The target is a DUF35 domain-containing protein from Sphingosinicella. Its binding site lies mainly on β-strands, where nonpolar side chains mix with threonines and are bordered by loops and charged residues.

Target sequence: MTIHLQTCTACGAHQYPERDLCRTCLSDALVRTENDGRGRLIAATTLHRSLEPDTALPLRIGTVALDADVRVIAFLGDGVQPGDRVALKAAADAEQNQVFTAEKDPADA

The starting design is a 76-residue helical minibinder: QHPIFDAEFFSDLRNLLNLQLNVGDDTAIEFKKIMKKKKKKKKKLKKLKKKLKKEPAMNRIIIKHMIAYIDYLLKQ

Predicted structure:
Amino acid sequence: MTIHLQTCTACGAHQYPERDLCRTCLSDALVRTENDGRGRLIAATTLHRSLEPDTALPLRIGTVALDADVRVIAFLGDGVQPGDRVALKAAADAEQNQVFTAEKDPADA
Amino acid sequence: QHPIFDAEFFSDLRNLLNLQLNVGDDTAIEFKKIMKKKKKKKKKLKKLKKKLKKEPAMNRIIIKHMIAYIDYLLKQ
């Protein structure tokens, strides 16, 4: 399973979420590209309240630094801790946006 | 129906802001600027609500907490 990022064809930078301009060079030459979603969990927290209806609590959420030099926020799979190598899985929400879940990367086992 | 602005809400908000700062997204930085300046909160709230409509689900959790708190402050 892969994720999608934007890639700037003018400078090669990757970014997420999708924006109108490249975060590095301000070019509008952005294309959607596949990415393996591999990276490292760098921060985690547990939320005990949610403003979203129907959200199961408690909710583990964290920041993943992808190997593509992009940081994203993801839900955390069981047992994933800061410092771990992770791989992201993507699901679509009702508006076709990616929802990431980070699982411990089995290639590092 | 209680937007409860207690210690647990603020702990969650602080933790969410720290996650957002780790990603380098402008939203957490803009929120800190709004909180330091007393004027133009109403204009900034409108901007955040527009941003919410365009964001993926992960960013929406964080933005909704920001909106709820600013909206509370404006009603005092």

It meets the target through helices 1 and 4 and several loop residues. Below, target residues are always identified as such, and all others belong to the binder. Every statement about binding, whether a structure or an outcome, comes from computational prediction rather than measurement. Each variant is made from and compared with the current lead, initially the starting design.

## Variant 1

This variant has tryptophan in place of Asp12, lysine in place of Leu19, and methionine in place of both Glu55 and Arg60. On helix 1, Asp12 hydrogen-bonds to the backbone of target His48 and Arg49, and Leu19 rests against target Ala43, Thr45, Ile61 and Gly62. Glu55 forms a salt bridge with target Arg19, while Arg60 grazes target Glu95.

The combination is expected to hurt, and the binder cannot be placed reliably. Burying a charge at position 19 is a plausible cause, though no replacement is isolated.

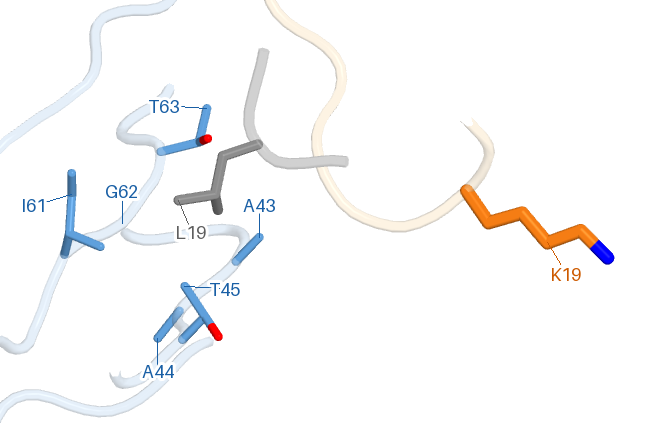
Lysine in place of Leu19, overlaid on the earlier pose, with the old side chain gray, the new one orange, and target residues including Ala43, Thr45 and Ile61 blue. These views use one predicted model apiece and draw its polar contacts as dashes; the description keeps to bonds found in a majority of the models.

## Variant 2

Asparagine goes in place of His2, a loop residue without lasting target contact. The modelled interface is essentially unchanged, and the current lead stays. Asn2 also makes no persistent contact, which probably explains the indifference.

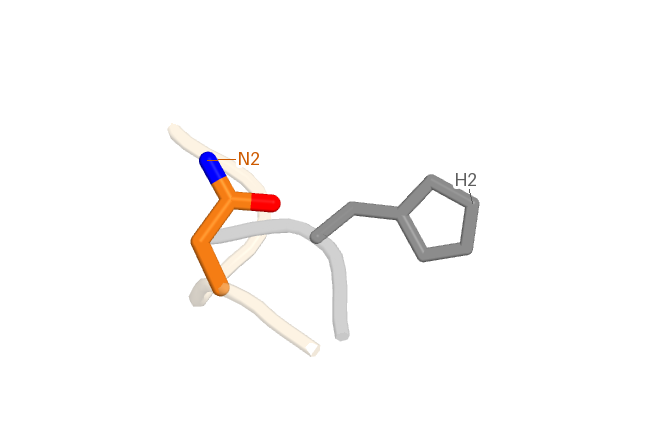
Asparagine in place of His2, with no target residue near enough to draw.

## Variant 3

Isoleucine in place of Leu19 alters the helix 1 contact with the target strands. It comes with glutamate in place of Lys64, a helix 4 residue salt-bridged to target Glu52.

The modelled interface improves greatly, and this becomes the current lead. Ile19 gains target Ala44 and Ile73 but loses target Ile61, while Glu64 lies against target Glu52 despite their like charges. Elsewhere, Glu8 pairs with target Arg49, Asn59 reaches target Ile73, binder Ile61 meets target Leu59, and Asp12 loses its hydrogen bonds to the target backbone. This wider adjustment may outweigh the repulsion, but the comparison cannot apportion credit.

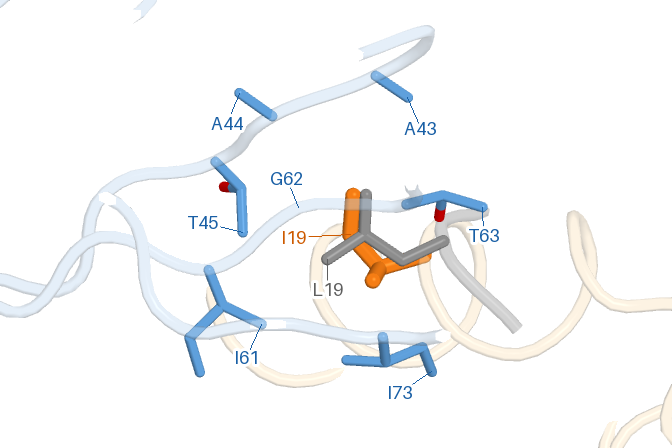
Isoleucine in place of Leu19, among target Ala43, Ala44, Thr45, Ile61 and Ile73.

## Variant 4

The sole replacement is lysine in place of Glu64, the neighbour of target Glu52. It is expected to hurt greatly and is not kept. The salt bridge and the Asp12 hydrogen bonds return, while contacts with target Ile73 and Leu59 disappear from positions 59 and 61. Glu64 therefore matters in its own right, perhaps by favoring an arrangement whose packing is worth more than the ion pair.

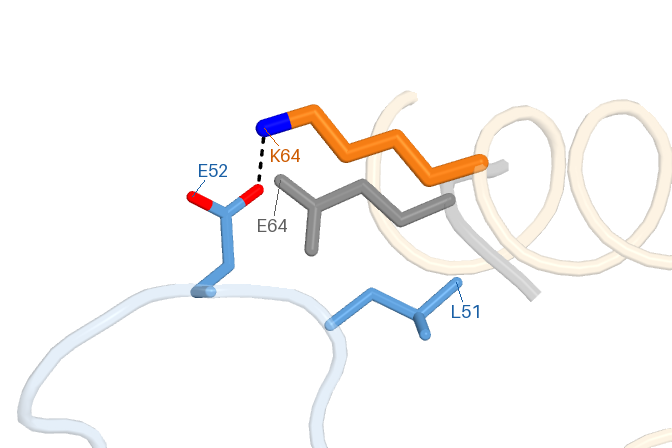
Lysine in place of Glu64, beside target Leu51 and Glu52.

## Variant 5

Lysine in place of Leu21 changes a helix 1 position that does not consistently reach the target. No appreciable effect is expected, so the current lead is retained. Although Ile19 picks up target Ile61, Lys21 stays unengaged, suggesting that it lies outside the binding face.

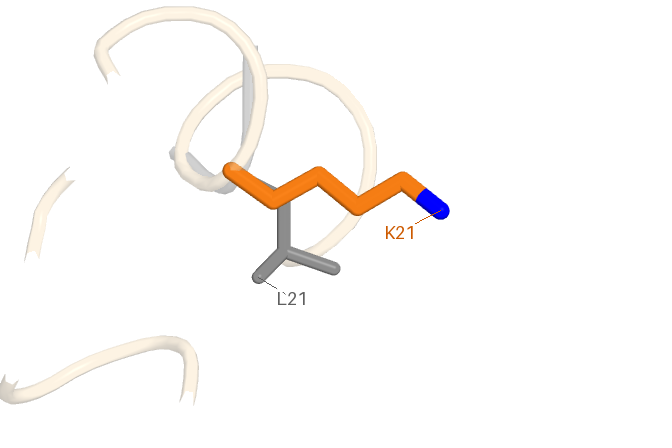
Lysine in place of Leu21, with no target residue within drawing range.

## Variant 6

Threonine in place of Met58 accompanies lysine in place of Glu64. In the current lead, loop residue Met58 has no stable target partner, and Glu64 adjoins target Glu52.

The modelled interface deteriorates, and both replacements are dropped. Thr58 brushes target Ile73, while Lys64 contacts target Leu51 and forms a salt bridge with target Glu52. Given variant 4, losing Glu64 is the likelier cause.

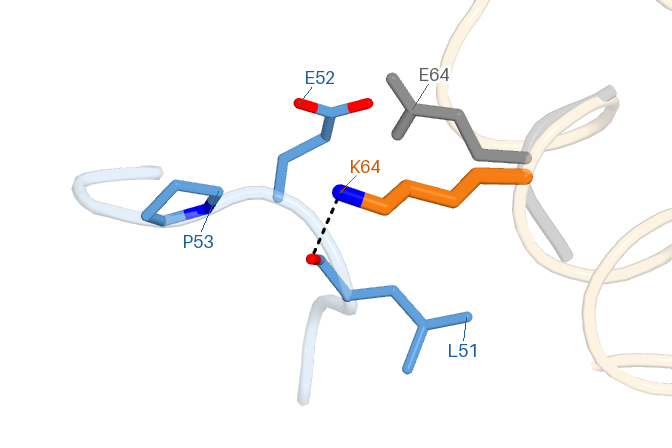
Lysine in place of Glu64, near target Leu51, Glu52 and Pro53.

## Variant 7

Leucine in place of Ile19 restores the starting residue where isoleucine touches target Ala43, Ala44, Thr45, Gly62 and Ile73.

This is expected to help, and the variant becomes the current lead, differing from the start only by Glu64. Leu19 trades target Ile73 for target Ile61, which Leu16 now also reaches, and Asn15 hydrogen-bonds to target Thr45. Leucine branches farther from the backbone than isoleucine and may seat the helix better.

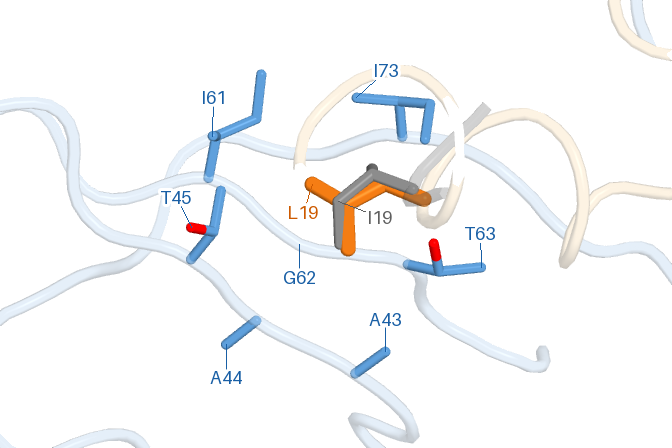
Leucine in place of Ile19, among target Ala43, Ala44, Thr45, Ile61 and Ile73.

## Variant 8

This variant carries glutamate in place of Asn22 and valine in place of His65. Asn22, on helix 1, lies against target Thr63 and makes a backbone hydrogen bond to target Arg71. His65, on helix 4, contacts target Leu51.

The modelled interface deteriorates sharply, leaving the current lead in place. Glu22 adds a salt bridge to target Arg71, but Val65 scarcely reaches target Leu51, and Pro3 and Phe9 lose it. Uncovering that leucine may be costly, although either replacement could be responsible.

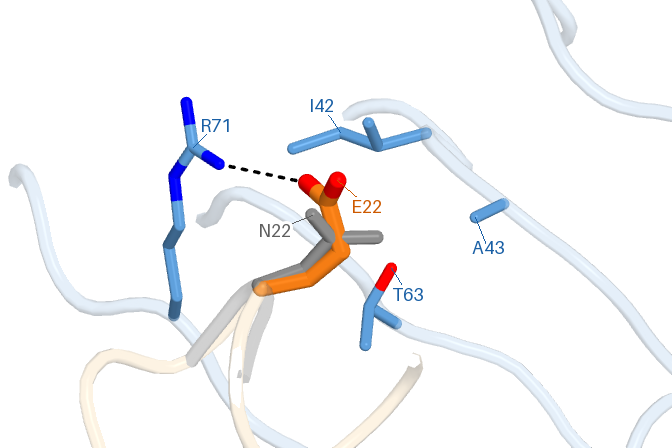
Glutamate in place of Asn22, near target Ile42, Thr63 and Arg71.

## Variant 9

Tyrosine in place of Leu16 is combined with serine in place of Asn59. Leu16 sits on target Leu47 and Ile61, and loop residue Asn59 on target Ile73.

The pair is expected to hurt severely and is discarded. Tyr16 only skims target Ile61, and Ser59 holds no contact. Tyrosine may be too bulky and serene packing at position 59 may need more reach than serine offers, but their effects cannot be separated.

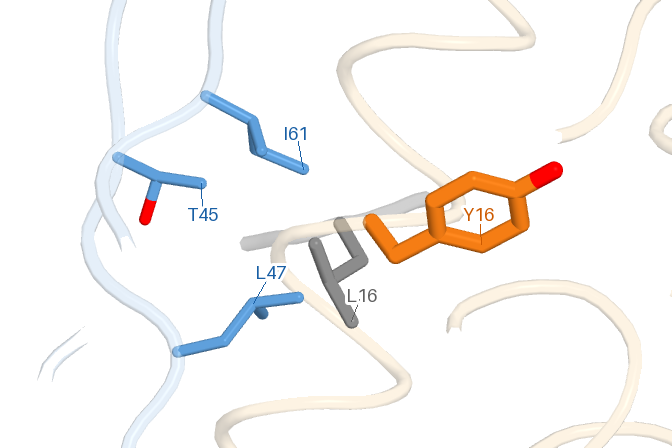
Tyrosine in place of Leu16, near target Thr45, Leu47 and Ile61.

## Variant 10

The replacements are asparagine in place of His2, methionine in place of Leu21, isoleucine in place of Phe31 on helix 2, and lysine in place of Glu64. Only Glu64, beside target Glu52, has a consistent partner.

The modelled interface deteriorates markedly, and none is kept. The binder shifts, Lys64 pairs with target Glu52, and the other new residues remain unengaged. Glu8 loses its salt bridge to target Arg49, and Phe9 leaves target Leu51. Lys64 is again suspect, though Ile31 could also disturb the binder's fold.

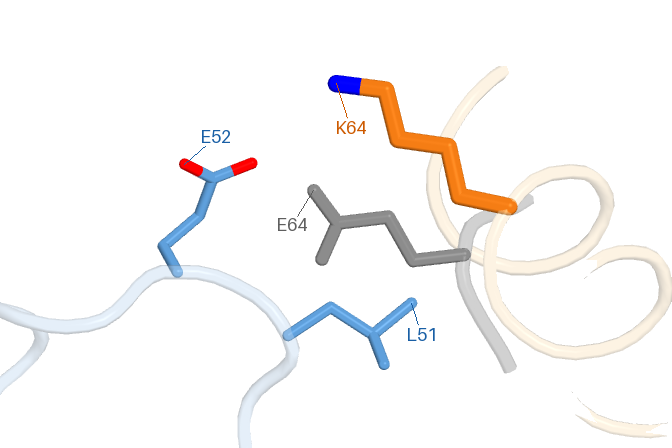
Lysine in place of Glu64, with target Leu51 and Glu52.

## Variant 11

Leucine goes in place of Asn15, which touches and hydrogen-bonds to target Thr45 from helix 1. The replacement is expected to hurt greatly and is rejected. No dependable binding arrangement emerges. Leucine is similar in size but its side chain cannot hydrogen-bond, suggesting that a polar partner suits this threonine.

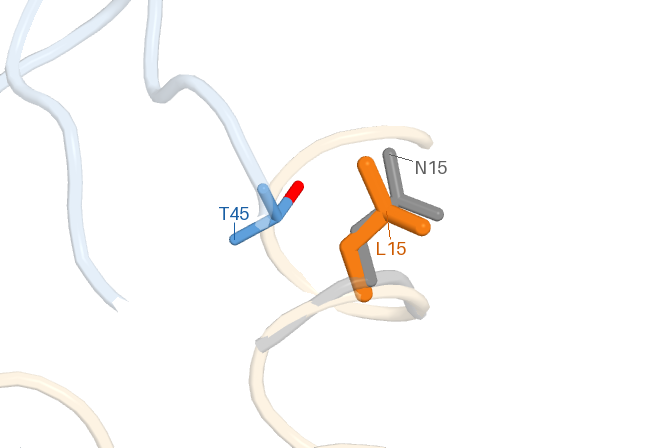
Leucine in place of Asn15, beside target Thr45.

## Variant 12

This variant has leucine in place of Glu8, aspartate in place of Glu55, proline in place of Asn59 and lysine in place of Glu64. Glu8 and Glu55 form salt bridges with target Arg49 and Arg19, respectively. Asn59 touches target Ile73, and Glu64 target Glu52.

The modelled interface holds about level, and the current lead stays. Leu8 and Pro59 preserve their positions' packing, Asp55 disengages, and Lys64 pairs with target Glu52. Since lysine alone is harmful in variant 4, other replacements may compensate here, possibly through added contacts such as Gln20 with target Ile73.

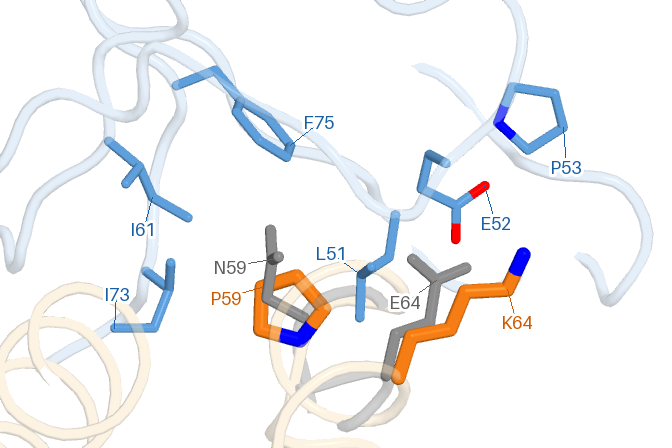
Lysine in place of Glu64 and proline in place of Asn59, with target residues including Leu51, Glu52 and Ile73.

## Variant 13

Helix 1 receives proline in place of Asp12 and glycine in place of Leu16. Both original residues contact target Leu47, and Leu16 also meets target Ile61.

These replacements are expected to hurt substantially and are not retained. The binder's position becomes uncertain, plausibly because both residues destabilize helices and glycine removes a nonpolar contact.

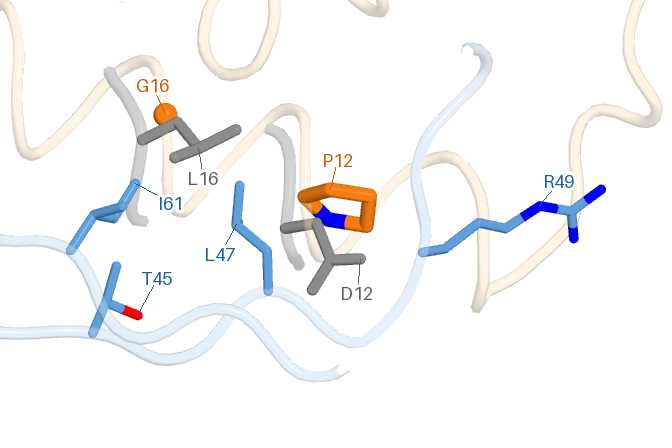
Glycine in place of Leu16 and proline in place of Asp12, near target Thr45, Leu47, Arg49 and Ile61.

## Variant 14

The variant combines glutamate in place of Gln1, arginine in place of Glu8, methionine in place of Leu19 and histidine in place of Arg60. Gln1 grazes target Leu51 and Pro53, and Arg60 target Glu52. Glu8 pairs with target Arg49, while Leu19 spans the target strands.

The modelled interface deteriorates, so the current lead stands. Glu1 has no lasting contact, and His60 reaches target Phe75. The likelier liabilities are Arg8, which puts positive charge beside target Arg49, and Met19, which loses target Ala43, Ala44 and the backbone hydrogen bond to target Thr63.

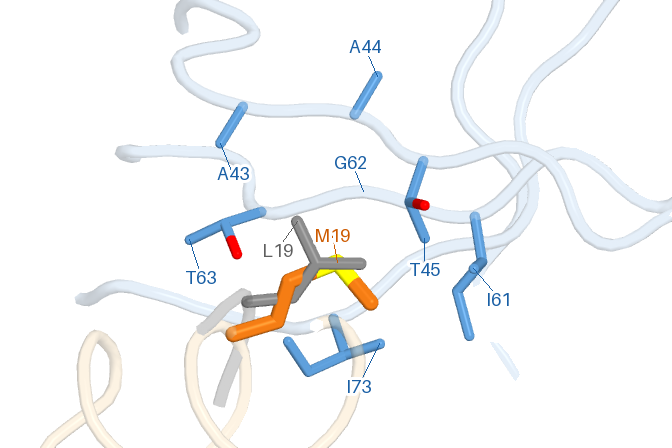
Methionine in place of Leu19, among target Ala43, Ala44, Thr45, Ile61 and Thr63.

## Variant 15

Valine goes in place of Asn22, the helix 1 partner of target Thr63 and Arg71. The modelled interface deteriorates strongly, and asparagine is kept. Val22 preserves those contacts and adds packing against target Ile42 and Arg71, while Glu8 loses its salt bridge to target Arg49. The local contacts do not explain so large a loss, though valine's poor fit in helices might contribute.

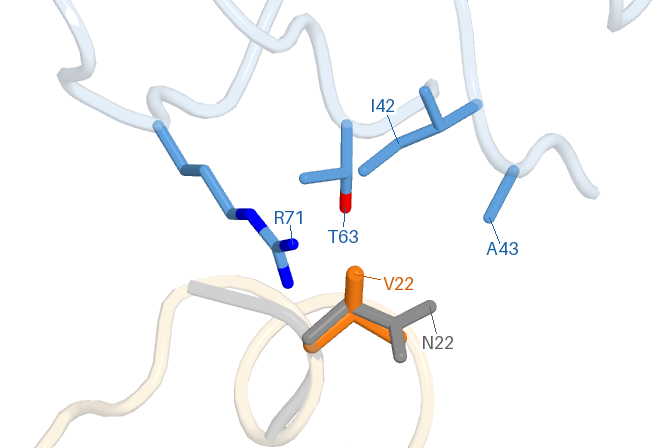
Valine in place of Asn22, near target Ile42, Thr63 and Arg71.

## Variant 16

Methionine in place of Leu16 and tyrosine in place of Val23 join two loop replacements, leucine in place of Glu55 and glycine in place of Ala57. Leu16 contacts target Leu47 and Ile61, and Val23 target Arg71, Val72 and Ile73. Glu55 pairs with target Arg19, and Ala57 rests on target Tyr16 and Pro17.

The set is expected to hurt greatly and is dropped. Met16 keeps only target Leu47 and Tyr23 only target Arg71. Leu55 disengages, and Gly57 merely brushes target Asn97. Tyrosine may be too large for the helix to lie flush, but every altered position loses contacts.

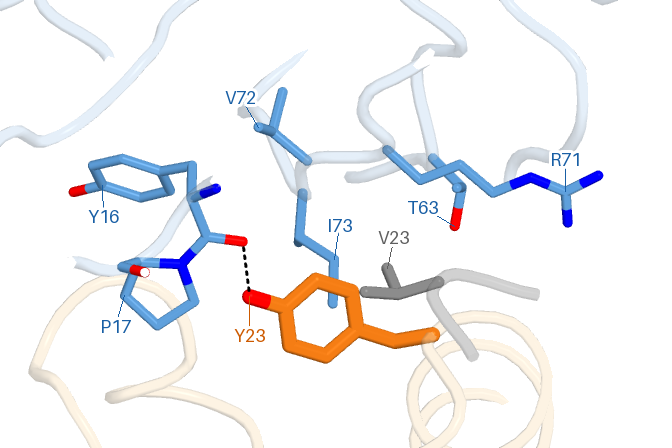
Tyrosine in place of Val23, with target residues including Arg71, Val72 and Ile73.

## Variant 17

This variant has valine in place of Ile4, isoleucine in place of Glu8, glutamine in place of Glu55 and lysine in place of Ile63. Loop residue Ile4 lightly touches target Arg49. Glu8 and Glu55 form salt bridges with target Arg49 and Arg19, respectively, and Ile63 has no regular partner.

The modelled interface improves, and all four replacements enter the current lead. Val4 makes a backbone hydrogen bond to target Arg49 and Ile8 lies against that arginine, while Gln55 and Lys63 hold no contact. The Asn15 hydrogen bond and the Leu16 contact with target Ile61 lapse. A better fit around target Arg49 may explain the gain, though no replacement is isolated.

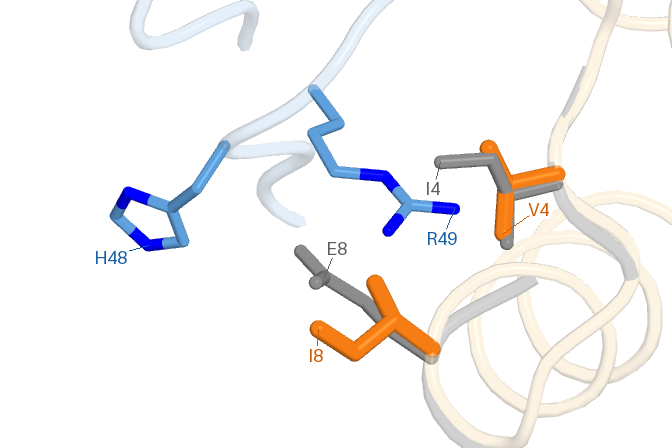
Isoleucine in place of Glu8 and valine in place of Ile4, beside target His48 and Arg49.

## The final design and the target's preferences

Variant 17 is the best design overall, with a modelled interface greatly improved over the start and predicted with confidence. It carries forward Val4, Ile8, Gln55, Lys63 and Glu64.

Final sequence: QHPVFDAIFFSDLRNLLNLQLNVGDDTAIEFKKIMKKKKKKKKKLKKLKKKLKKQPAMNRIIKEHMIAYIDYLLKQ

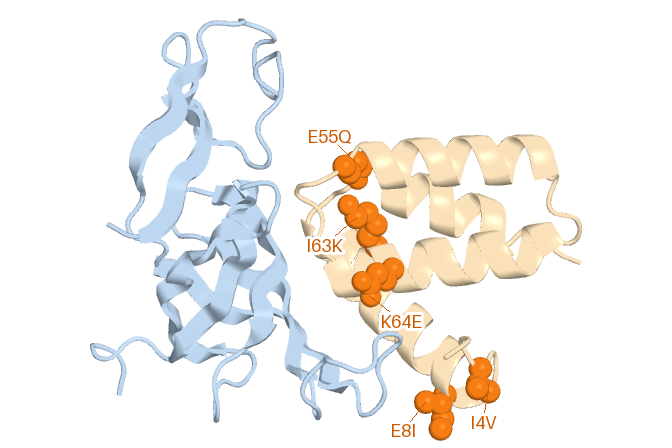
The final complex, with the target pale blue, the binder pale orange, and side chains that differ from the start as orange spheres.

The predictions favor a helix that lays medium-sized aliphatic side chains across the target strands: Leu16 on target Leu47, Leu19 around target Ala43, Thr45 and Ile61, and Val23 on target Arg71 to Ile73. Leucine is preferred to isoleucine at position 19. Alongside them, asparagine is strongly preferred to leucine at 15 and to valine at 22, so added hydrophobicity is not generally rewarded.

Around this helix, the favored arrangement covers target Leu51 with Pro3, Phe9, Glu64 and His65, and sets binder Ile61 against target Leu59, Ile61 and Phe75. Asn59 and Ile62 cover target Ile73. Target Arg49 receives a salt bridge from Asp6, a backbone hydrogen bond from Val4 and nonpolar contact from Ile8. At position 64, glutamate is favored over lysine despite neighbouring target Glu52.

The predictions argue against proline or glycine in the contact helix, bulky aromatics at 16 and 23, and positive charge at 8 or 19, although that evidence comes from combined replacements. Salt bridges from positions 8 and 55 appear dispensable, and gaining an ion pair at the expense of surrounding packing is expected to hurt.